The target is Immunity protein 7, from bacteria: MIEVNGWAVIRESYKEEDDDNELLNSIVKQIESKLNELDYRNEFYSLKCLNGTYHLSIMVNHNHRTVTEHVIDFFKWIAQISKGSYGIMYVQDDEDIERGNEDKFKVWSMKKGKVVELNDIYLSPLNPEIEE

The starting binder is a nanobody (VHH): QVQLVESGGGVVQAGGSLRLSCAASGSGIKILVMAWYRQAPGNVRRLVAAISMPFGRTNYEDSVRGRFTISRDNAENTVSLQMNSLKPEDTAIYYCNVDALIRGLSDVYESWGQGTQVTVSS

Structure prediction before any mutation:
Amino acid sequence: MIEVNGWAVIRESYKEEDDDNELLNSIVKQIESKLNELDYRNEFYSLKCLNGTYHLSIMVNHNHRTVTEHVIDFFKWIAQISKGSYGIMYVQDDEDIERGNEDKFKVWSMKKGKVVELNDIYLSPLNPEIEE
Amino acid sequence: QVQLVESGGGVVQAGGSLRLSCAASGSGIKILVMAWYRQAPGNVRRLVAAISMPFGRTNYEDSVRGRFTISRDNAENTVSLQMNSLKPEDTAIYYCNVDALIRGLSDVYESWGQGTQVTVSS
Repeated sequence: MIEVNGWAVIRESYKEEDDDNELLNSIVKQIESKLNELDYRNEFYSLKCLNGTYHLSIMVNHNHRTVTEHVIDFFKWIAQISKGSYGIMYVQDDEDIERGNEDKFKVWSMKKGKVVELNDIYLSPLNPEIEE
Repeated sequence: QVQLVESGGGVVQAGGSLRLSCAASGSGIKILVMAWYRQAPGNVRRLVAAISMPFGRTNYEDSVRGRFTISRDNAENTVSLQMNSLKPEDTAIYYCNVDALIRGLSDVYESWGQGTQVTVSS
């Protein structure tokens, strides 16, 4: 079983002096168009405007690694088109025994146009104490 | 259902080039990945190159990196493999592979082409 839980705040720039509402609107339109192409059932992603700020939510529960790779590619694409966006995804794959990840989360961090894979230091390991 | 139409195989001399093509079709499909695999006699089928159809991310087997180029056409749901500087060890049956989502279903559907022979002579 593969679980993905994540979010991002959509921003055109990570520097305050570089704010550009037309660029932000263009980025949001690109994201909306991509979601319409990718998410036939509205099951993976939600994009909402709350108090003038656009928030992306990612929630996936799936058995197939291709879906996980697709979601990670999407997160990287968001970072590429929106340099100001920041966010995080927690990924748990209880079948990733070969890499020793069956009992922990991997973290995908988005900041300044980059997505980096990290080890989780807050919820991992998922040991018997967690399961009790 | 996903249908695959492959073309472009054949016989070529070492140092030559070939271009393989594969078109995917089906009602209500969203293709996530298209790929080429190959199988030489006495060996298992192995990945040659793959491309994310929505995002264009590519992955190549080390032995073909720099010689083969995978490319996509999203409008036609088509993938191509440009194979340059071909070597006798590239001789194999090449298979198109697709992972797709189908509207109304939650699973990934994997489909394989019938395979096309590529033969590189010395």

The site has a helical part, including target Lys34, Leu38, Thr66, His70, Asp73, Phe74 and Trp77, and a loop-and-strand part, including target Tyr40, Phe44, His62 and His64. Initially, the binder's CDR2 lies against the helices, while CDR1 and CDR3 touch both parts. Residues are numbered sequentially along each chain, not by an antibody scheme, and all substitutions are in the binder. The structures and all effects on binding are computational judgements about a predicted interface, not measurements.

The first design, with valine in place of Asp99 in CDR3, is predicted to be neutral. Aspartate packs against target Thr66 and hydrogen-bonds to it, whereas valine keeps only the packing, which suggests that the bond is dispensable. The starting binder remains the running best.

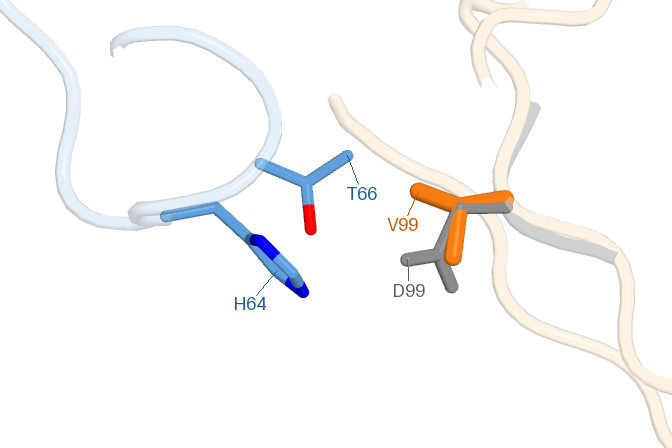
Valine (orange) in place of Asp99 (gray), with target His64 and Thr66 (blue). These views use one predicted model apiece and draw its polar contacts as dashes; the description keeps to bonds found in a majority of the models.

Leucine in place of Lys30, together with valine in place of Gly104, is predicted to be beneficial. In CDR1, lysine meets target Leu38 and Tyr40, and leucine retains only Leu38, a natural hydrophobic partner. In CDR3, Val104 grazes target Arg41, where glycine has no stable contact. Either substitution could supply the gain, and both enter the running best.

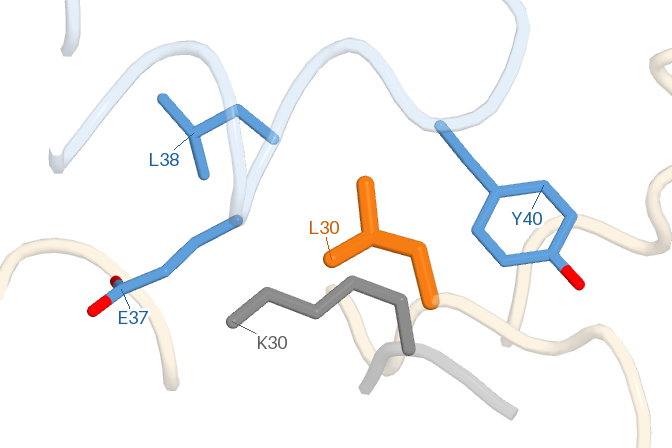
Leucine in place of Lys30, with target Glu37, Leu38 and Tyr40.

Combining phenylalanine in place of Leu32, isoleucine in place of Arg103 and methionine in place of Leu105 is predicted to be strongly deleterious. In the running best, Leu32 fits against target Thr66, Val67 and His70, Arg103 lies on target Tyr40 and makes a backbone hydrogen bond to Arg41, and Leu105 brushes that same arginine. The variant cannot be placed reliably, so crowding by the larger ring is only one possible cause.

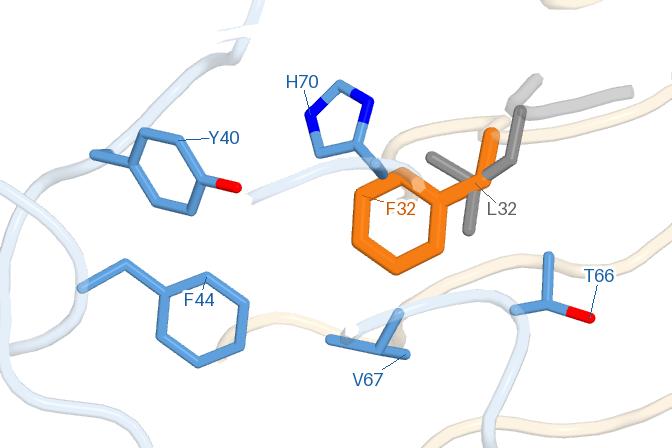
Phenylalanine in place of Leu32, with target Thr66, Val67 and His70.

In CDR2, asparagine in place of Ser52 with valine in place of Phe55 is predicted to be highly deleterious. Ser52 only skims target Asp73, but Phe55 nestles among target Lys34, Leu38, Asp73, Phe74 and Trp77. Valine may be too short to fill this largely hydrophobic pocket, although the substitutions are not separated and no dependable binding geometry emerges.

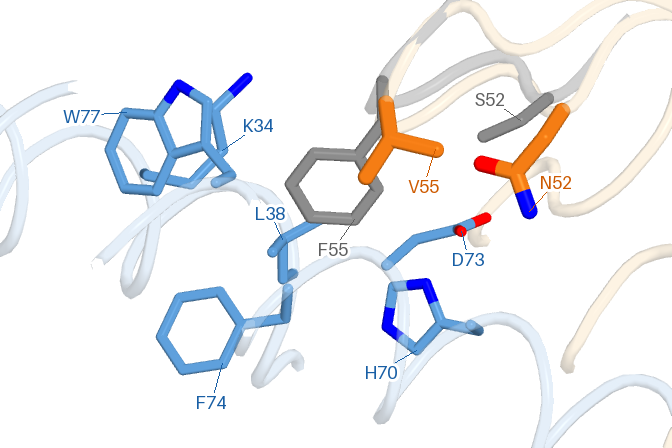
Valine in place of Phe55 and asparagine in place of Ser52, overlaid on the earlier pose near target Leu38, Asp73, Phe74 and Trp77.

Valine in place of Asp99, now alongside Leu30 and Val104, is predicted to be beneficial and is carried forward. Again the hydrogen bond to target Thr66 disappears while the packing stays. A nonpolar side chain may suit threonine's methyl group, but these contacts do not explain why the outcome differs between backgrounds.

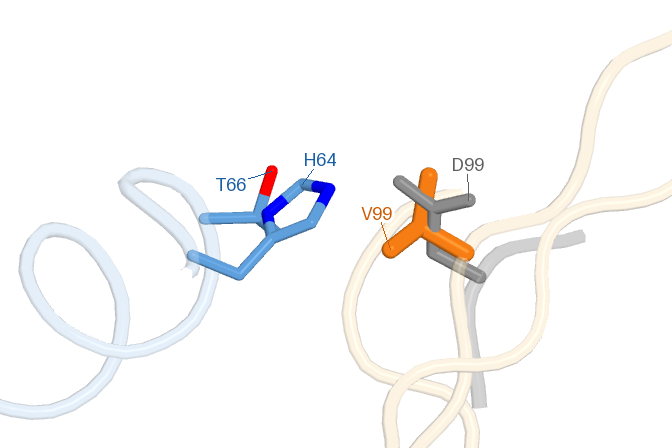
Valine in place of Asp99, beside target His64 and Thr66.

A design with histidine in place of Phe55, lysine in place of Arg103 and aspartate in place of Val108 is predicted to be severely deleterious. The original residues rest, respectively, in the helical pocket, on target Tyr40, and against target His62 and His64. Greater polarity at 55 and 108 may disfavor packing, but the new contacts are too uncertain to assign a cause.

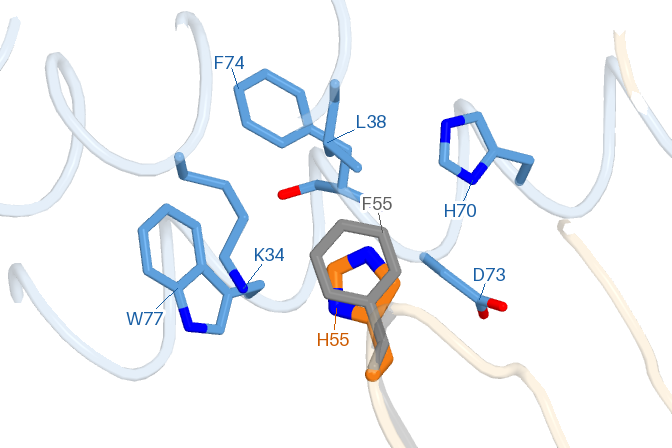
Histidine in place of Phe55, overlaid on the earlier pose near target Leu38, His70, Phe74 and Trp77.

Threonine in place of Val99 plus valine in place of Leu101 is predicted to be strongly deleterious. Thr99 still meets target Thr66, but the shorter Val101 no longer reaches target Phe44, and binder Ser106 loses its backbone hydrogen bond to target His62. Together, these conservative substitutions appear to loosen CDR3.

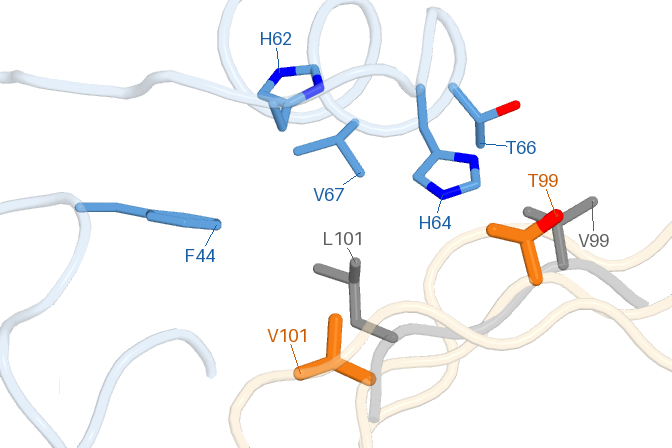
Threonine in place of Val99 and valine in place of Leu101, with target Phe44, His62 and Thr66.

On its own, tyrosine in place of Phe55 is predicted to be highly deleterious. The ring stays against target His70, Asp73, Phe74 and Trp77 but loses Lys34 and Leu38. Since only a hydroxyl is added, the pocket seems to have little tolerance for extra length or polarity.

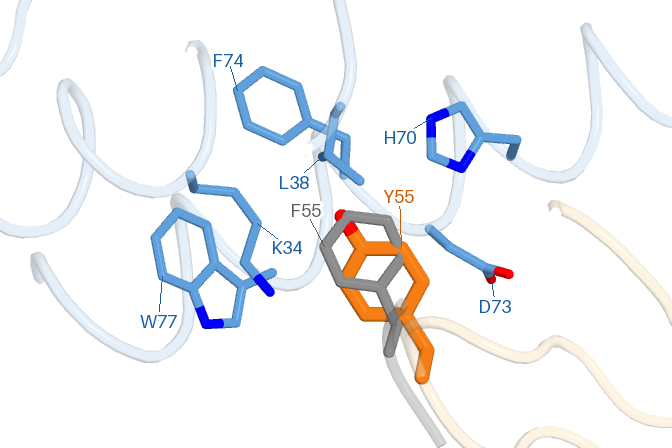
Tyrosine in place of Phe55, with target Lys34, Leu38, Phe74 and Trp77.

Glycine in place of Val108 is predicted to be deleterious. Packing against target His62 and His64 gives way to glancing contacts with Asn63, His64 and Val67. Binder Val99 gains target His64, and binder Pro54 and Arg103 gain backbone hydrogen bonds to target Lys34 and Arg41, respectively. These apparently fail to offset the missing side chain or glycine's flexibility.

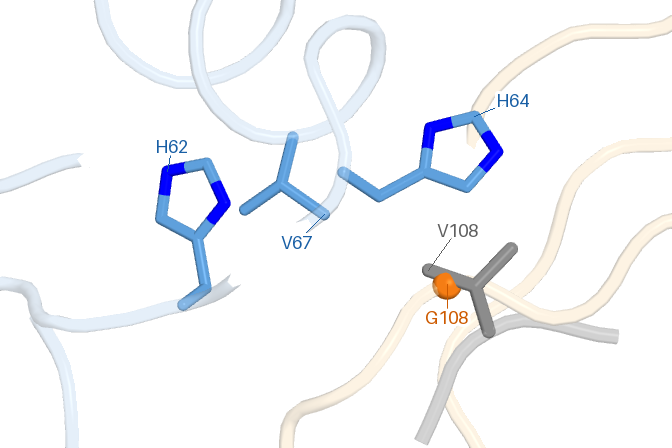
Glycine in place of Val108, with target His62, His64 and Val67.

The next design has valine in place of Ile29, phenylalanine in place of Arg57 and methionine in place of Ser106, and is predicted to be beneficial. Position 57 gives up a salt bridge with target Asp73, but its new ring spreads across Asp73, Lys76, Trp77 and Gln80. Met106 keeps the backbone hydrogen bond to target His62 and adds packing against Glu43 and Phe44. Position 29 makes no lasting contact in either form, while binder Pro54 gains its backbone bond to target Lys34. Broader packing plausibly explains the gain, though no substitution is isolated. All three join the running best.

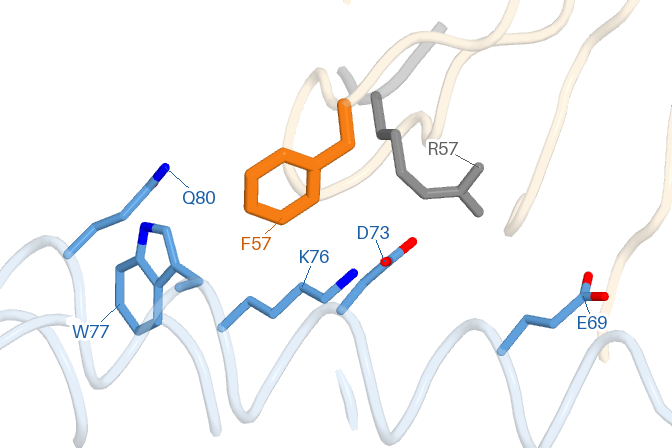
Phenylalanine in place of Arg57, with target Asp73, Lys76, Trp77 and Gln80.

Pairing glycine in place of Ser52 with histidine in place of Phe55 is predicted to be severely deleterious. The variant has no reliable placement. Ser52 offers only a light touch on target Asp73, so putting a smaller, polar ring in the pocket filled by Phe55 is the likelier, though unproven, cause.

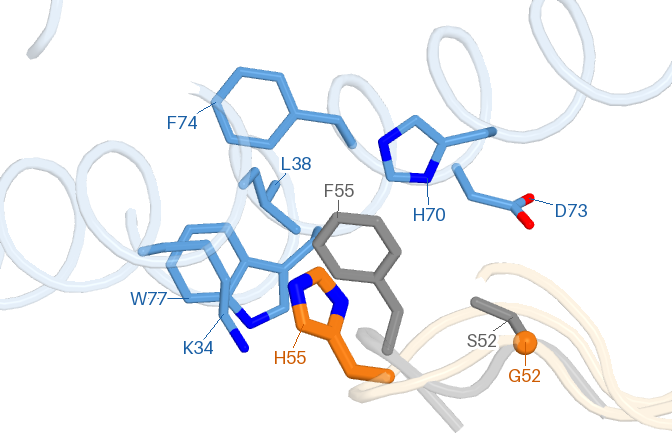
Histidine in place of Phe55 and glycine in place of Ser52, overlaid on the earlier pose near target His70, Asp73, Phe74 and Trp77.

With asparagine in place of Pro54, serine in place of Val99 and asparagine in place of Asp107, the effect is predicted to be deleterious. Asn54 preserves proline's backbone bond to target Lys34 and its packing against Leu38 and His70, and position 107 still grazes target His62. Ser99, however, scarcely reaches target Thr66. That thinner contact, or the loss of proline's rigidity, may be responsible.

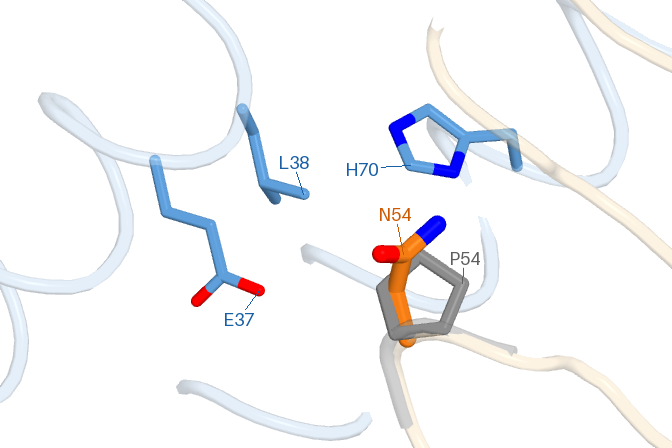
Asparagine in place of Pro54, with target Glu37, Leu38 and His70.

Arginine in place of Leu30 is predicted to be strongly deleterious. Leucine's packing against target Leu38 is exchanged for a faint contact with Glu37, and binder Arg103 loses its hydrogen bond to that glutamate's backbone. Hydrophobic contact seems more valuable here than a nearby opposite charge.

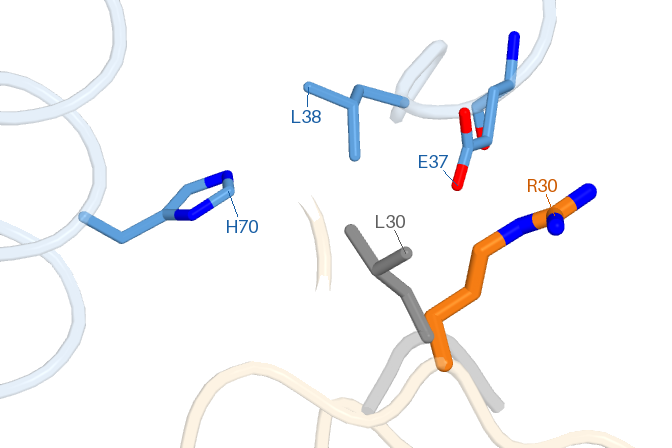
Arginine in place of Leu30, with target Glu37, Leu38 and His70.

Serine in place of Leu32, combined with alanine in place of Ser52, is predicted to be highly deleterious. Ser32 hydrogen-bonds to target His70 but lacks leucine's packing across Thr66, Val67 and His70, while position 52 still skims target Asp73. Binder Phe57, Val99 and Leu101 lose target Gln80, Thr66 and Phe44, respectively, and CDR3 picks up contacts on the surface leucine vacates. This suggests that the interface shifts unfavorably around the gap.

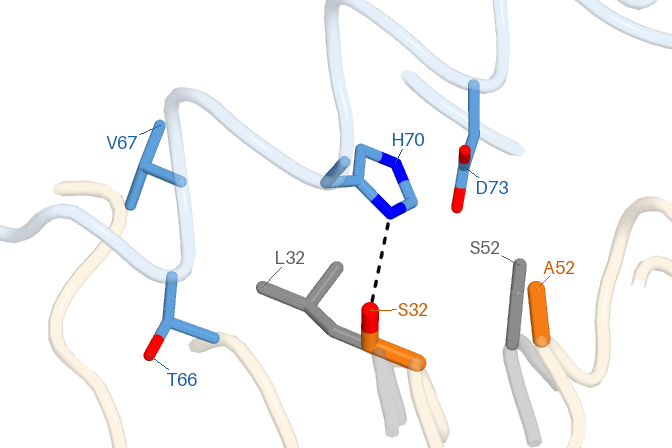
Serine in place of Leu32 and alanine in place of Ser52, with target Thr66, Val67, His70 and Asp73.

Introducing phenylalanine in place of Val33 and glutamine in place of Leu101 is predicted to be deleterious. Where Val33 only brushes target Thr66, the ring lies against Thr66, Glu69 and His70. Yet binder Leu32 loses target Thr66, and polar Gln101 hardly meets target Phe44, so the losses may outweigh the added packing.

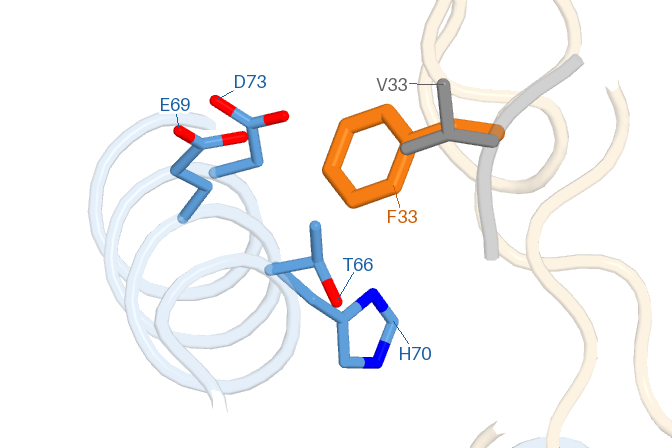
Phenylalanine in place of Val33, with target Thr66, Glu69 and His70.

As a single substitution, glycine in place of Leu101 is predicted to be deleterious. The position loses target Phe44, and binder Met106 loses target Glu43. Binder Leu105 moves against the target's Phe44 ring, but apparently cannot replace the original hydrophobic contact.

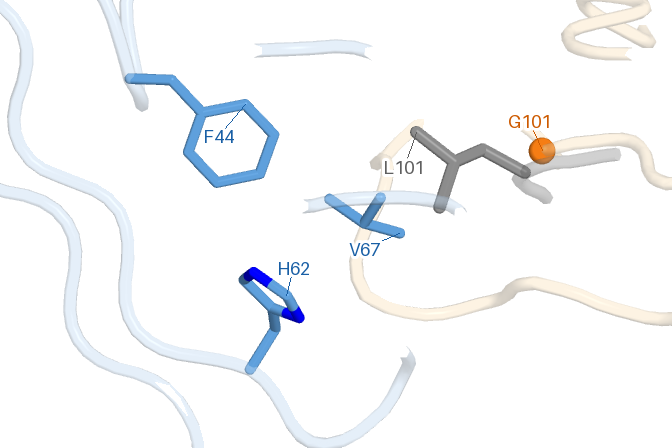
Glycine in place of Leu101, with target Phe44, His62 and Val67.

Asparagine in place of Phe55 with lysine in place of Arg103 is predicted to be severely deleterious. Phe55 fills the helical pocket, while Arg103 lies on target Tyr40 and hydrogen-bonds to the backbone of Glu37. A small amide probably suits the pocket poorly, and lysine lacks arginine's flat guanidinium group, but there is no trustworthy complex from which to judge either effect.

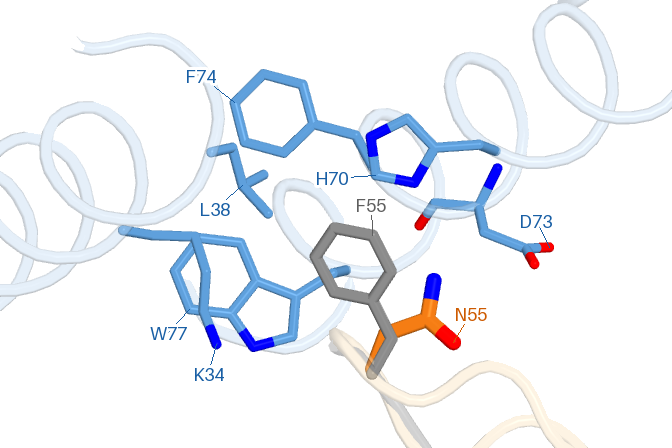
Asparagine in place of Phe55, overlaid on the earlier pose near target Leu38, His70, Phe74 and Trp77.

The best design overall carries Val29, Leu30, Phe57, Val99, Val104 and Met106. Its interface is confidently modelled and is predicted to be far better than the starting one.

Its sequence is: QVQLVESGGGVVQAGGSLRLSCAASGSGVLILVMAWYRQAPGNVRRLVAAISMPFGFTNYEDSVRGRFTISRDNAENTVSLQMNSLKPEDTAIYYCNVVALIRVLMDVYESWGQGTQVTVSS

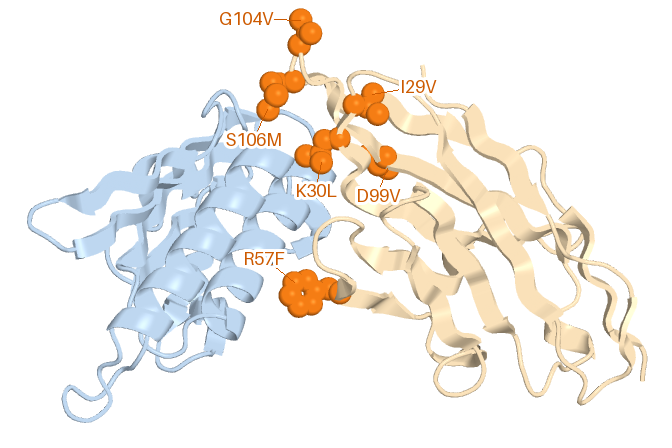
The final complex, with the target pale blue, the binder pale orange and side chains that differ from the start as orange spheres.

Against this target, the predictions favor well-fitted hydrophobic packing. On the helices, that means phenylalanine at binder position 55 in the pocket around target Leu38, Phe74 and Trp77, with leucines at 30 and 32. The favored design also has Pro54 and an aromatic ring at 57, though neither is tested alone. In CDR3, the predictions favor valine at 99 against target Thr66, leucine at 101 against target Phe44 and valine at 108 against target His64, with binder Arg103 and Met106 supplying both packing and hydrogen bonds. They argue against even a hydroxyl added to Phe55, arginine at 30 and glycine at 101 or 108. Less directly, they also disfavor a much larger or smaller side chain at 32.